# Reading a minibinder's interface with a DUF2480 family protein

## The starting design

The starting design is a helical, 78-residue minibinder that sits against loops of a DUF2480 family protein from Cyclobacteriaceae.

Target: MSEIVNRVASSPIITIDLETFYREEERVGFDLKEFLFQELVLREKEFRADLNKIDWDQYKGKLVAIFCSADAIVPNWAFMLVGTYLSKAGVEFVIGGMDDLEQYLFEKAISQVNPRDYENRPVVIKGCSKYPVPLYAYGRIQSIIQPYAKSIMYGEPCSTVPLYKAPK

Starting binder: DEELIERLEEGDPREMLDEVREYLKRKYGEDDEENSEIIDEFFDYWREYFRSHPRFSEEQRERFIRLLRRFLEILESR

The predicted pose of the binder on its target:
């Protein structure tokens, strides 16, 4: 008795929607401008005292960027001291602006991608429409998958721009 | 103070840091521990910056002079 073996259909195009990497937690800026003497220079003793008075539990469950919006003299250790309080509270942070925070979050998420999941597959990298996805993320995901993917396109499944096709 | 700024603009701020720091501490810091502390914080920052950046960009030179002028205004207004 012979069995009819159906050809397994080729897997459909894999779509990478970078917006699925977007972290949903609230973003909060911690701006050292508020602690500066006349928005120019930091007074260490006063700064340490001010930080000790803060209820750091207010940042739990949020994502923090530590920066200074004033054109001022802020030594590296001052940003790091804020970081010690946030770390103690279990709060994820960057020292940098809000854009640095977004890049860090996307880098962290993209670094978890297993590029073998895209091996010999046609891939569409979908443009964003709802959340701000930094251009950094597009280049990063491309660099990770291009050594494995059969092809890379940009756009929507119905309307794509071809970018790359693996040699045979 | 303007003469000092003009010398800094024409010269190398890295070579003048200690001289400027001592001048400001004598002029503004002798009878004011708060001024002495903020003078030290300002110049410690720039000393560390110059130590870690052997090449000094024109942008950073302009920033140093700009912030020093603001700093002098603060010291004078106290």
């Amino acid at each position: 008795m012979s069995e009819i073996v159906n050809r397994v259909a080729s897997s459909p195009i894999i779509t990478i929607d970078l917006e699925t990497f977007y972290r949903e937690e609230e973003r909060v800026g911690f701006d050292l401008k508020e602690f500066l003497f006349q928005e120019l220079v930091l007074r260490e003793k006063e700064f340490r005292a001010d930080l000790n008075k803060i209820d750091w539990d207010q940042y739990k469950g949020k994502l923090v960027a530590i920066f200074c919006s004033a054109d001022a003299i802020v030594p590296n250790w001052a940003f790091m001291l804020v970081g010690t309080y946030l770390s103690k509270a279990g709060v994820e942070f960057v020292i940098g602006g809000m854009d640095d925070l977004e890049q860090y979050l996307f880098e962290k998420a993209i670094s978890q991608v297993n590029p073998r999941d895209y091996e010999n597959r046609p891939v569409v990298i979908k443009g964003c429409s709802k959340y701000p996805v930094p251009l950094y993320a597009y280049g990063r995901i491309q660099s990770i998958i291009q050594p494995y993917a059969k092809s890379i396109m940009y756009g929507e499944p119905c309307s794509t721009v071809p970018l790359y096709k693996a040699p045979k | 103070d303007e003469e000092l700024i003009e010398r800094l603009e024409e010269g190398d701020p890295r070579e003048m840091l200690d001289e400027v720091r001592e001048y400001l501490k004598r002029k503004y810091g002798e009878d004011d521990e708060e001024n002495s502390e903020i003078i030290d914080e300002f110049f410690d920052y720039w000393r560390e910056y110059f130590r870690s950046h052997p090449r000094f960009s024109e942008e950073q030179r302009e920033r140093f002079i700009r912030l020093l002028r603001r700093f002098l205004e603060i010291l004078e207004s106290r």

The binder's third helix lies along the target's Val41, Arg43 and Ile73. Its fourth helix covers the target's Leu40 and pairs two arginines with the target's Asp71.

All structures and effects here are model predictions, untested by experiment. Mutations are always in the binder, and each design is made from and compared with the template, the best design so far.

## The third helix

True or false: relative to the starting template, E34V with E41R would favor binding. The binder's Glu34 packs against and forms a salt bridge with the target's Arg43, while its Glu41 sits near the target's like-charged Glu44.

Prediction: True. Arg41 forms a salt bridge with the target's Glu44, Val34 still rests on Arg43, and the binder's Glu37 takes over the pairing with Arg43. Relieving repulsion while keeping that arginine paired may explain the gain, though neither mutation is isolated. This design becomes the template.

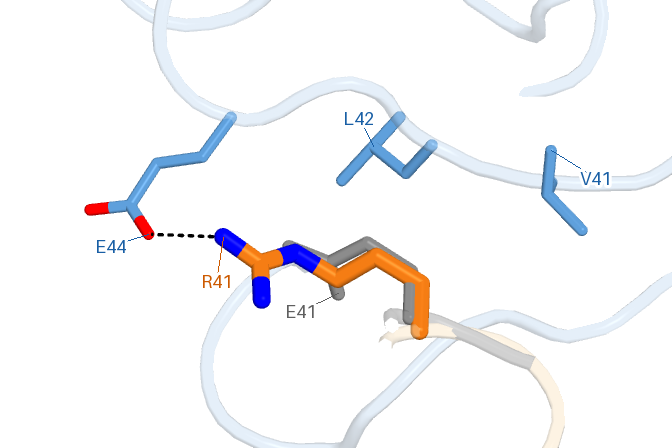
E41R beside the target's Val41, Leu42 and Glu44, with the old side chain gray, the new one orange and target residues blue. Throughout, dashed lines are the polar contacts of just the one model drawn; some don't hold up in repeat predictions, and the text doesn't count them.

For a short report, what is the expected effect of W46Q? The binder's Trp46 packs against the target's Ile73.

Prediction: It is expected to enhance binding. Gln46 only grazes Ile73, but the binder's Phe42 shifts from Ile73 to the target's Val41, and its Tyr45 gains packing and a backbone hydrogen bond at the target's Leu42. Removing the bulky ring may let the helix settle more favorably, although Val34 loosens from Arg43. W46Q joins E34V and E41R in the template.

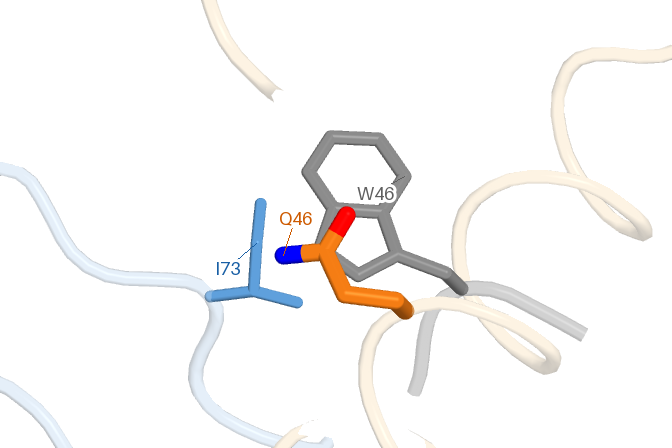
W46Q beside the target's Ile73.

## The fourth helix and outlying positions

Explain what R66K does to binding. The binder's Arg66 forms a salt bridge with the target's Asp71.

Prediction: It leaves binding about unchanged. Lys66 makes the same bridge, suggesting that either positive side chain serves. The template stays.

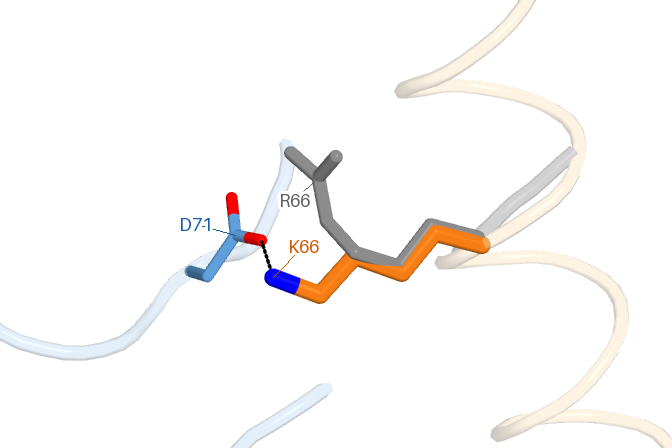
R66K beside the target's Asp71.

True or false: E15D would favor binding. The binder's Glu15, on the second helix, has no lasting contact with the target.

Prediction: False; binding would be essentially unaffected. Asp15 keeps the charge and likewise makes no steady contact. The mutation is set aside.

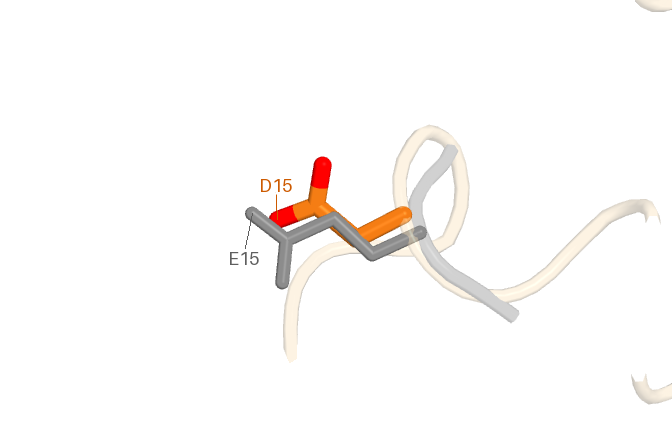
E15D, with no target residue near enough to be drawn.

Briefly, what is the expected effect of S52Q with L67N? The binder's Ser52 makes no steady contact, while its Leu67 packs against the target's Leu40, Asp71 and Ile73.

Prediction: Little effect is expected, and neither mutation is kept. Gln52 brushes the target's Asn76, and Asn67 retains only Leu40. The binder's Phe42 also reaches Leu40, perhaps offsetting the lost hydrophobic packing.

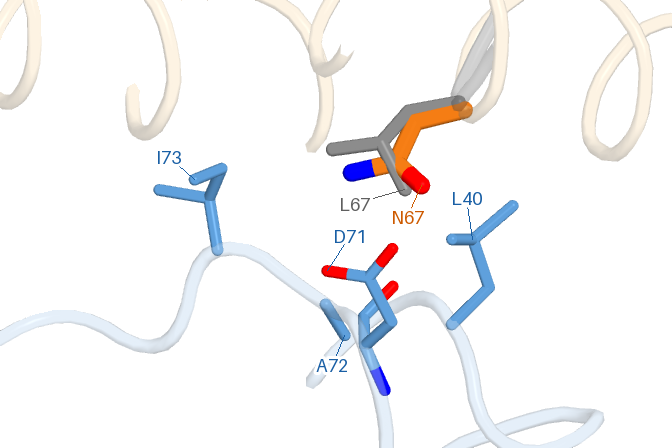
L67N among the target's Leu40, Asp71, Ala72 and Ile73.

## Around the target's Arg43

Explain what V34E with E37D does to binding. The binder's Val34 grazes the target's Phe37 and Arg43. The binder's Glu37 packs against and bridges to Arg43, near the target's like-charged Glu46.

Prediction: The pair impairs binding and is dropped. Glu34 bridges to Arg43, but the shorter Asp37 loses steady contact, and the binder's Ile38 leaves the target's Val41. A bridge from position 34 may be a poor substitute for one from position 37.

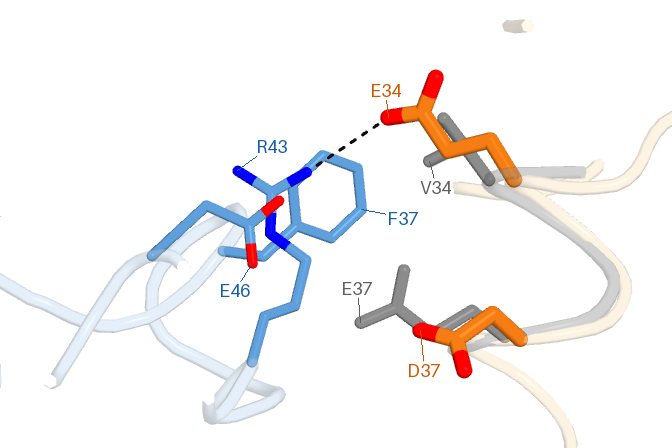
E37D and V34E near the target's Phe37, Arg43 and Glu46.

True or false: R41E with S52Q would favor binding. In the current template, the binder's Arg41 only brushes the target's Val41 and Leu42, and its Ser52 has no steady partner.

Prediction: False; binding would be about the same. Glu41 packs against the target's Arg43 and hydrogen-bonds to the backbone of its Glu44, while Gln52 hydrogen-bonds to its Asn76. These gains may balance packing lost by the binder's Glu37 and Tyr45. Position 41 apparently need not be positive, and the template stands.

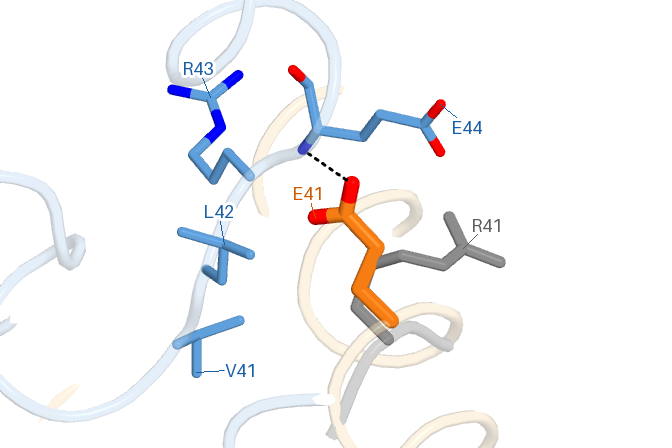
R41E beside the target's Val41, Leu42, Arg43 and Glu44.

## The target's Leu40 and the interface rim

What is the expected effect of S57T with F71L? The binder's Ser57 lies in a loop without steady target contact, and its Phe71 packs against the target's Leu40 and Val41.

Prediction: No appreciable effect is expected, so the template holds. Thr57 finds no partner, and Leu71 keeps Leu40 but loses Val41. The binder's Phe42 gains Leu40 and its Val34 gains the target's Phe37, possibly compensating for the smaller side chain.

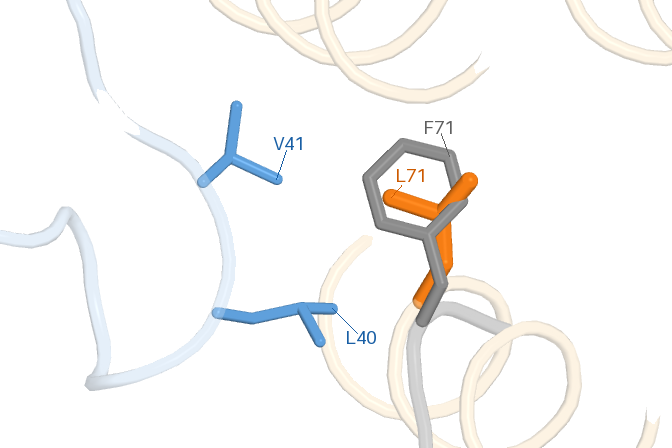
F71L beside the target's Leu40 and Val41.

Explain what R51A with F71L does to binding. The binder's Arg51 has no lasting target contact, while its Phe71 rests on the target's Leu40 and Val41.

Prediction: Binding remains much the same, and the pair is not adopted. Ala51 makes no steady contact, and Leu71 again holds only Leu40, with the same neighboring adjustments. Leucine seems to supply enough hydrophobic surface here.

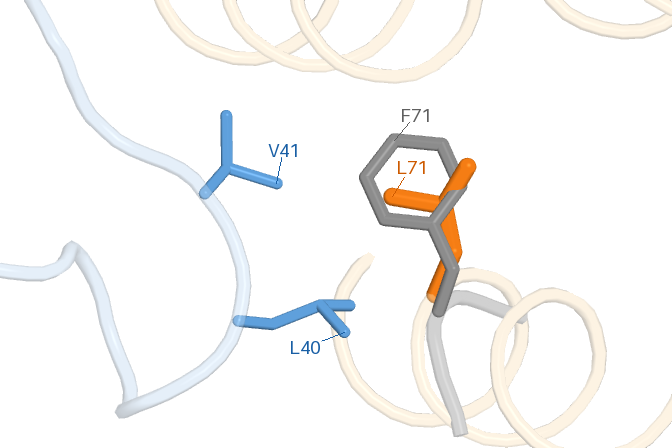
F71L, from the design with R51A, near the target's Leu40 and Val41.

True or false: S52Q alone would favor binding. The binder's Ser52, on the third helix, does not steadily touch the target.

Prediction: False; binding would hardly change. Gln52 skims the target's Asn76, probably too lightly to matter. This also suggests that L67N and R41E were tolerated in their own right when paired with it. The template is retained.

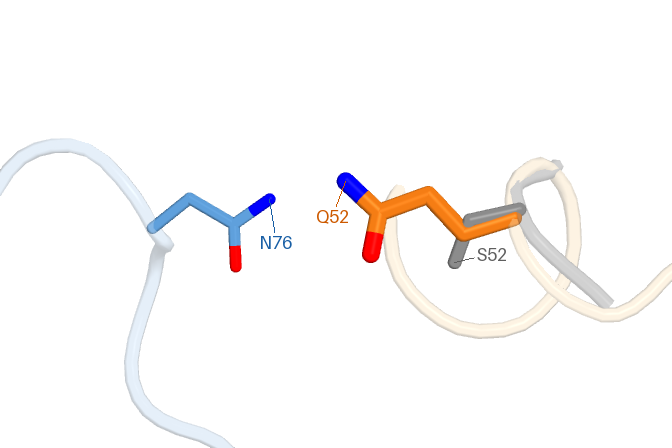
S52Q beside the target's Asn76.

## The charged patch at the target's Arg43 and Glu44

For a one-line summary, what is the expected effect of V34E with R41D? The binder's Val34 lightly touches the target's Phe37 and Arg43, and its Arg41 lightly touches the target's Val41 and Leu42.

Prediction: The pair is expected to diminish binding and is discarded. Glu34 packs against and bridges to Arg43, but the binder's Glu37 loses both interactions. Asp41 merely skims target residues 41 to 44. As with V34E and E37D, losing the bridge from position 37 is a plausible cause.

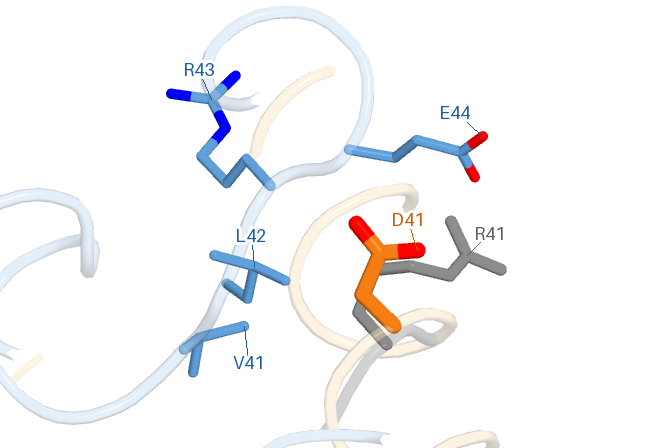
R41D near the target's Val41, Leu42, Arg43 and Glu44.

Explain what V34E with R41E does to binding. These restore the starting glutamates where the binder's Val34 and Arg41 make only glancing contacts.

Prediction: They leave binding roughly unchanged, and the template stays. Both glutamates bridge to the target's Arg43, and the binder's Glu37 keeps its bridge while losing its packing. Glu41 also reaches the backbone of the target's Glu44, a hydrogen bond the shorter Asp41 does not make. The early advantage of Val34 and Arg41 thus seems to fade once Gln46 is present.

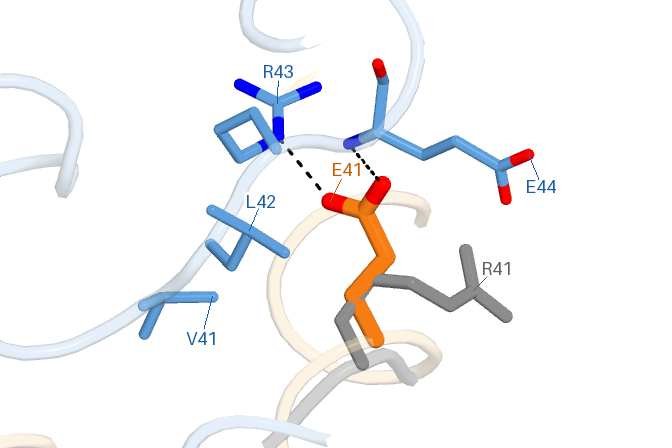
R41E, from the design with V34E, near the target's Val41, Leu42, Arg43 and Glu44.

True or false: E37D with F71L would favor binding. The binder's Glu37 packs against and bridges to the target's Arg43, and its Phe71 covers the target's Leu40 and Val41.

Prediction: False; binding would be largely unaffected. Asp37 keeps the bridge this time, Val34 packs against the target's Phe37 and Arg43, and Leu71 holds Leu40. Aspartate seems acceptable when that bridge survives. Neither mutation is carried forward.

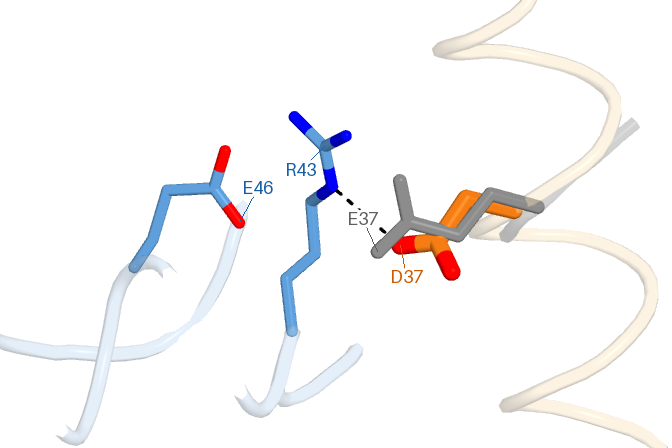
E37D near the target's Arg43 and Glu46.

## Around the target's Ile73

Put concisely, what is the expected effect of Q46E? The binder's Gln46 just grazes the target's Ile73.

Prediction: It is expected to diminish binding and is not kept. The new glutamate still grazes Ile73, but the binder's Arg63 loses its bridge to the target's Asp71 and its hydrogen bond to the backbone of the target's Ala72. The added negative charge may divert Arg63, and a new bridge from the binder's Arg70 to Asp71 apparently cannot compensate.

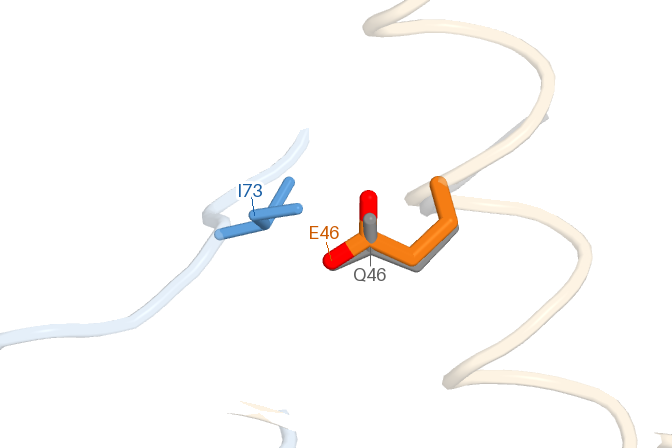
Q46E beside the target's Ile73.

Explain what Y45M with I74Y does to binding. The binder's Tyr45 packs against the target's Leu42, Ile73 and Pro75 and hydrogen-bonds to the Leu42 backbone. The binder's Ile74 rests on the target's Gln38 and Leu40.

Prediction: The pair impairs binding severely and is dropped. Met45 keeps the packing and adds the target's Val41, but loses the hydrogen bond. Tyr74 trades Leu40 for the target's Phe37, which the binder's Arg78 leaves. The missing hydroxyl, the bulkier residue at 74, or both could be responsible.

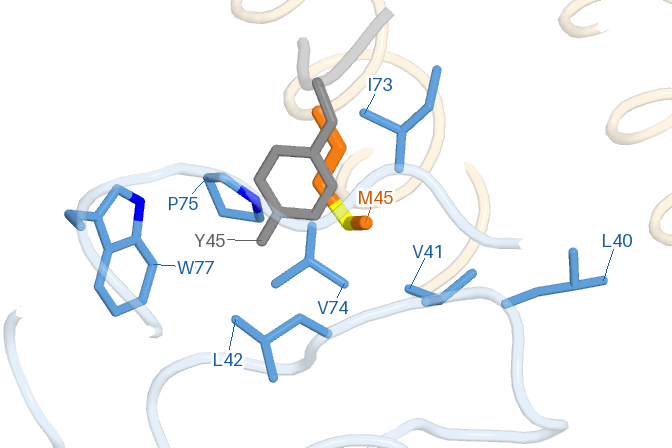
Y45M among the target's Val41, Leu42, Ile73 and Pro75.

## What the target wants

The best design carries E34V, E41R and W46Q. It is predicted to bind far better than the start, and its modelled interface is confident.

Final binder: DEELIERLEEGDPREMLDEVREYLKRKYGEDDEVNSEIIDRFFDYQREYFRSHPRFSEEQRERFIRLLRRFLEILESR

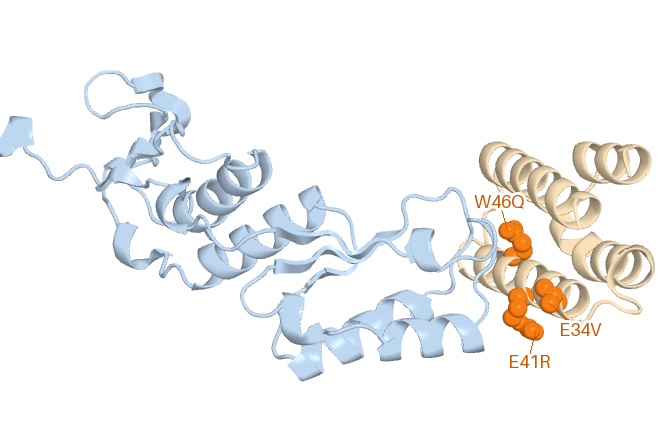
The final complex, with the target pale blue, the binder pale orange and side chains that differ from the start as orange spheres.

The predictions favor hydrophobic cover for the target's Leu40, Val41 and Ile73, supplied by binder positions 38, 42, 49, 67, 71 and 74. Leucine is tolerated at 71, and even asparagine at 67. The binder's Tyr45 adds both packing and a backbone hydrogen bond, and replacing it together with Ile74 brings the largest predicted loss.

Among the binder's polar positions, the predictions favor an acid at 37 that stays paired with the target's Arg43, and Arg63 plus arginine or lysine at 66 facing the target's Asp71. At binder position 46, neutral glutamine is preferred, with bulky tryptophan and charged glutamate best avoided. Binder position 41 accepts arginine or glutamate, but Glu34 combined with aspartate at 37 or 41 is disfavored. The changes tried at 15, 51, 52 and 57 appear to matter little.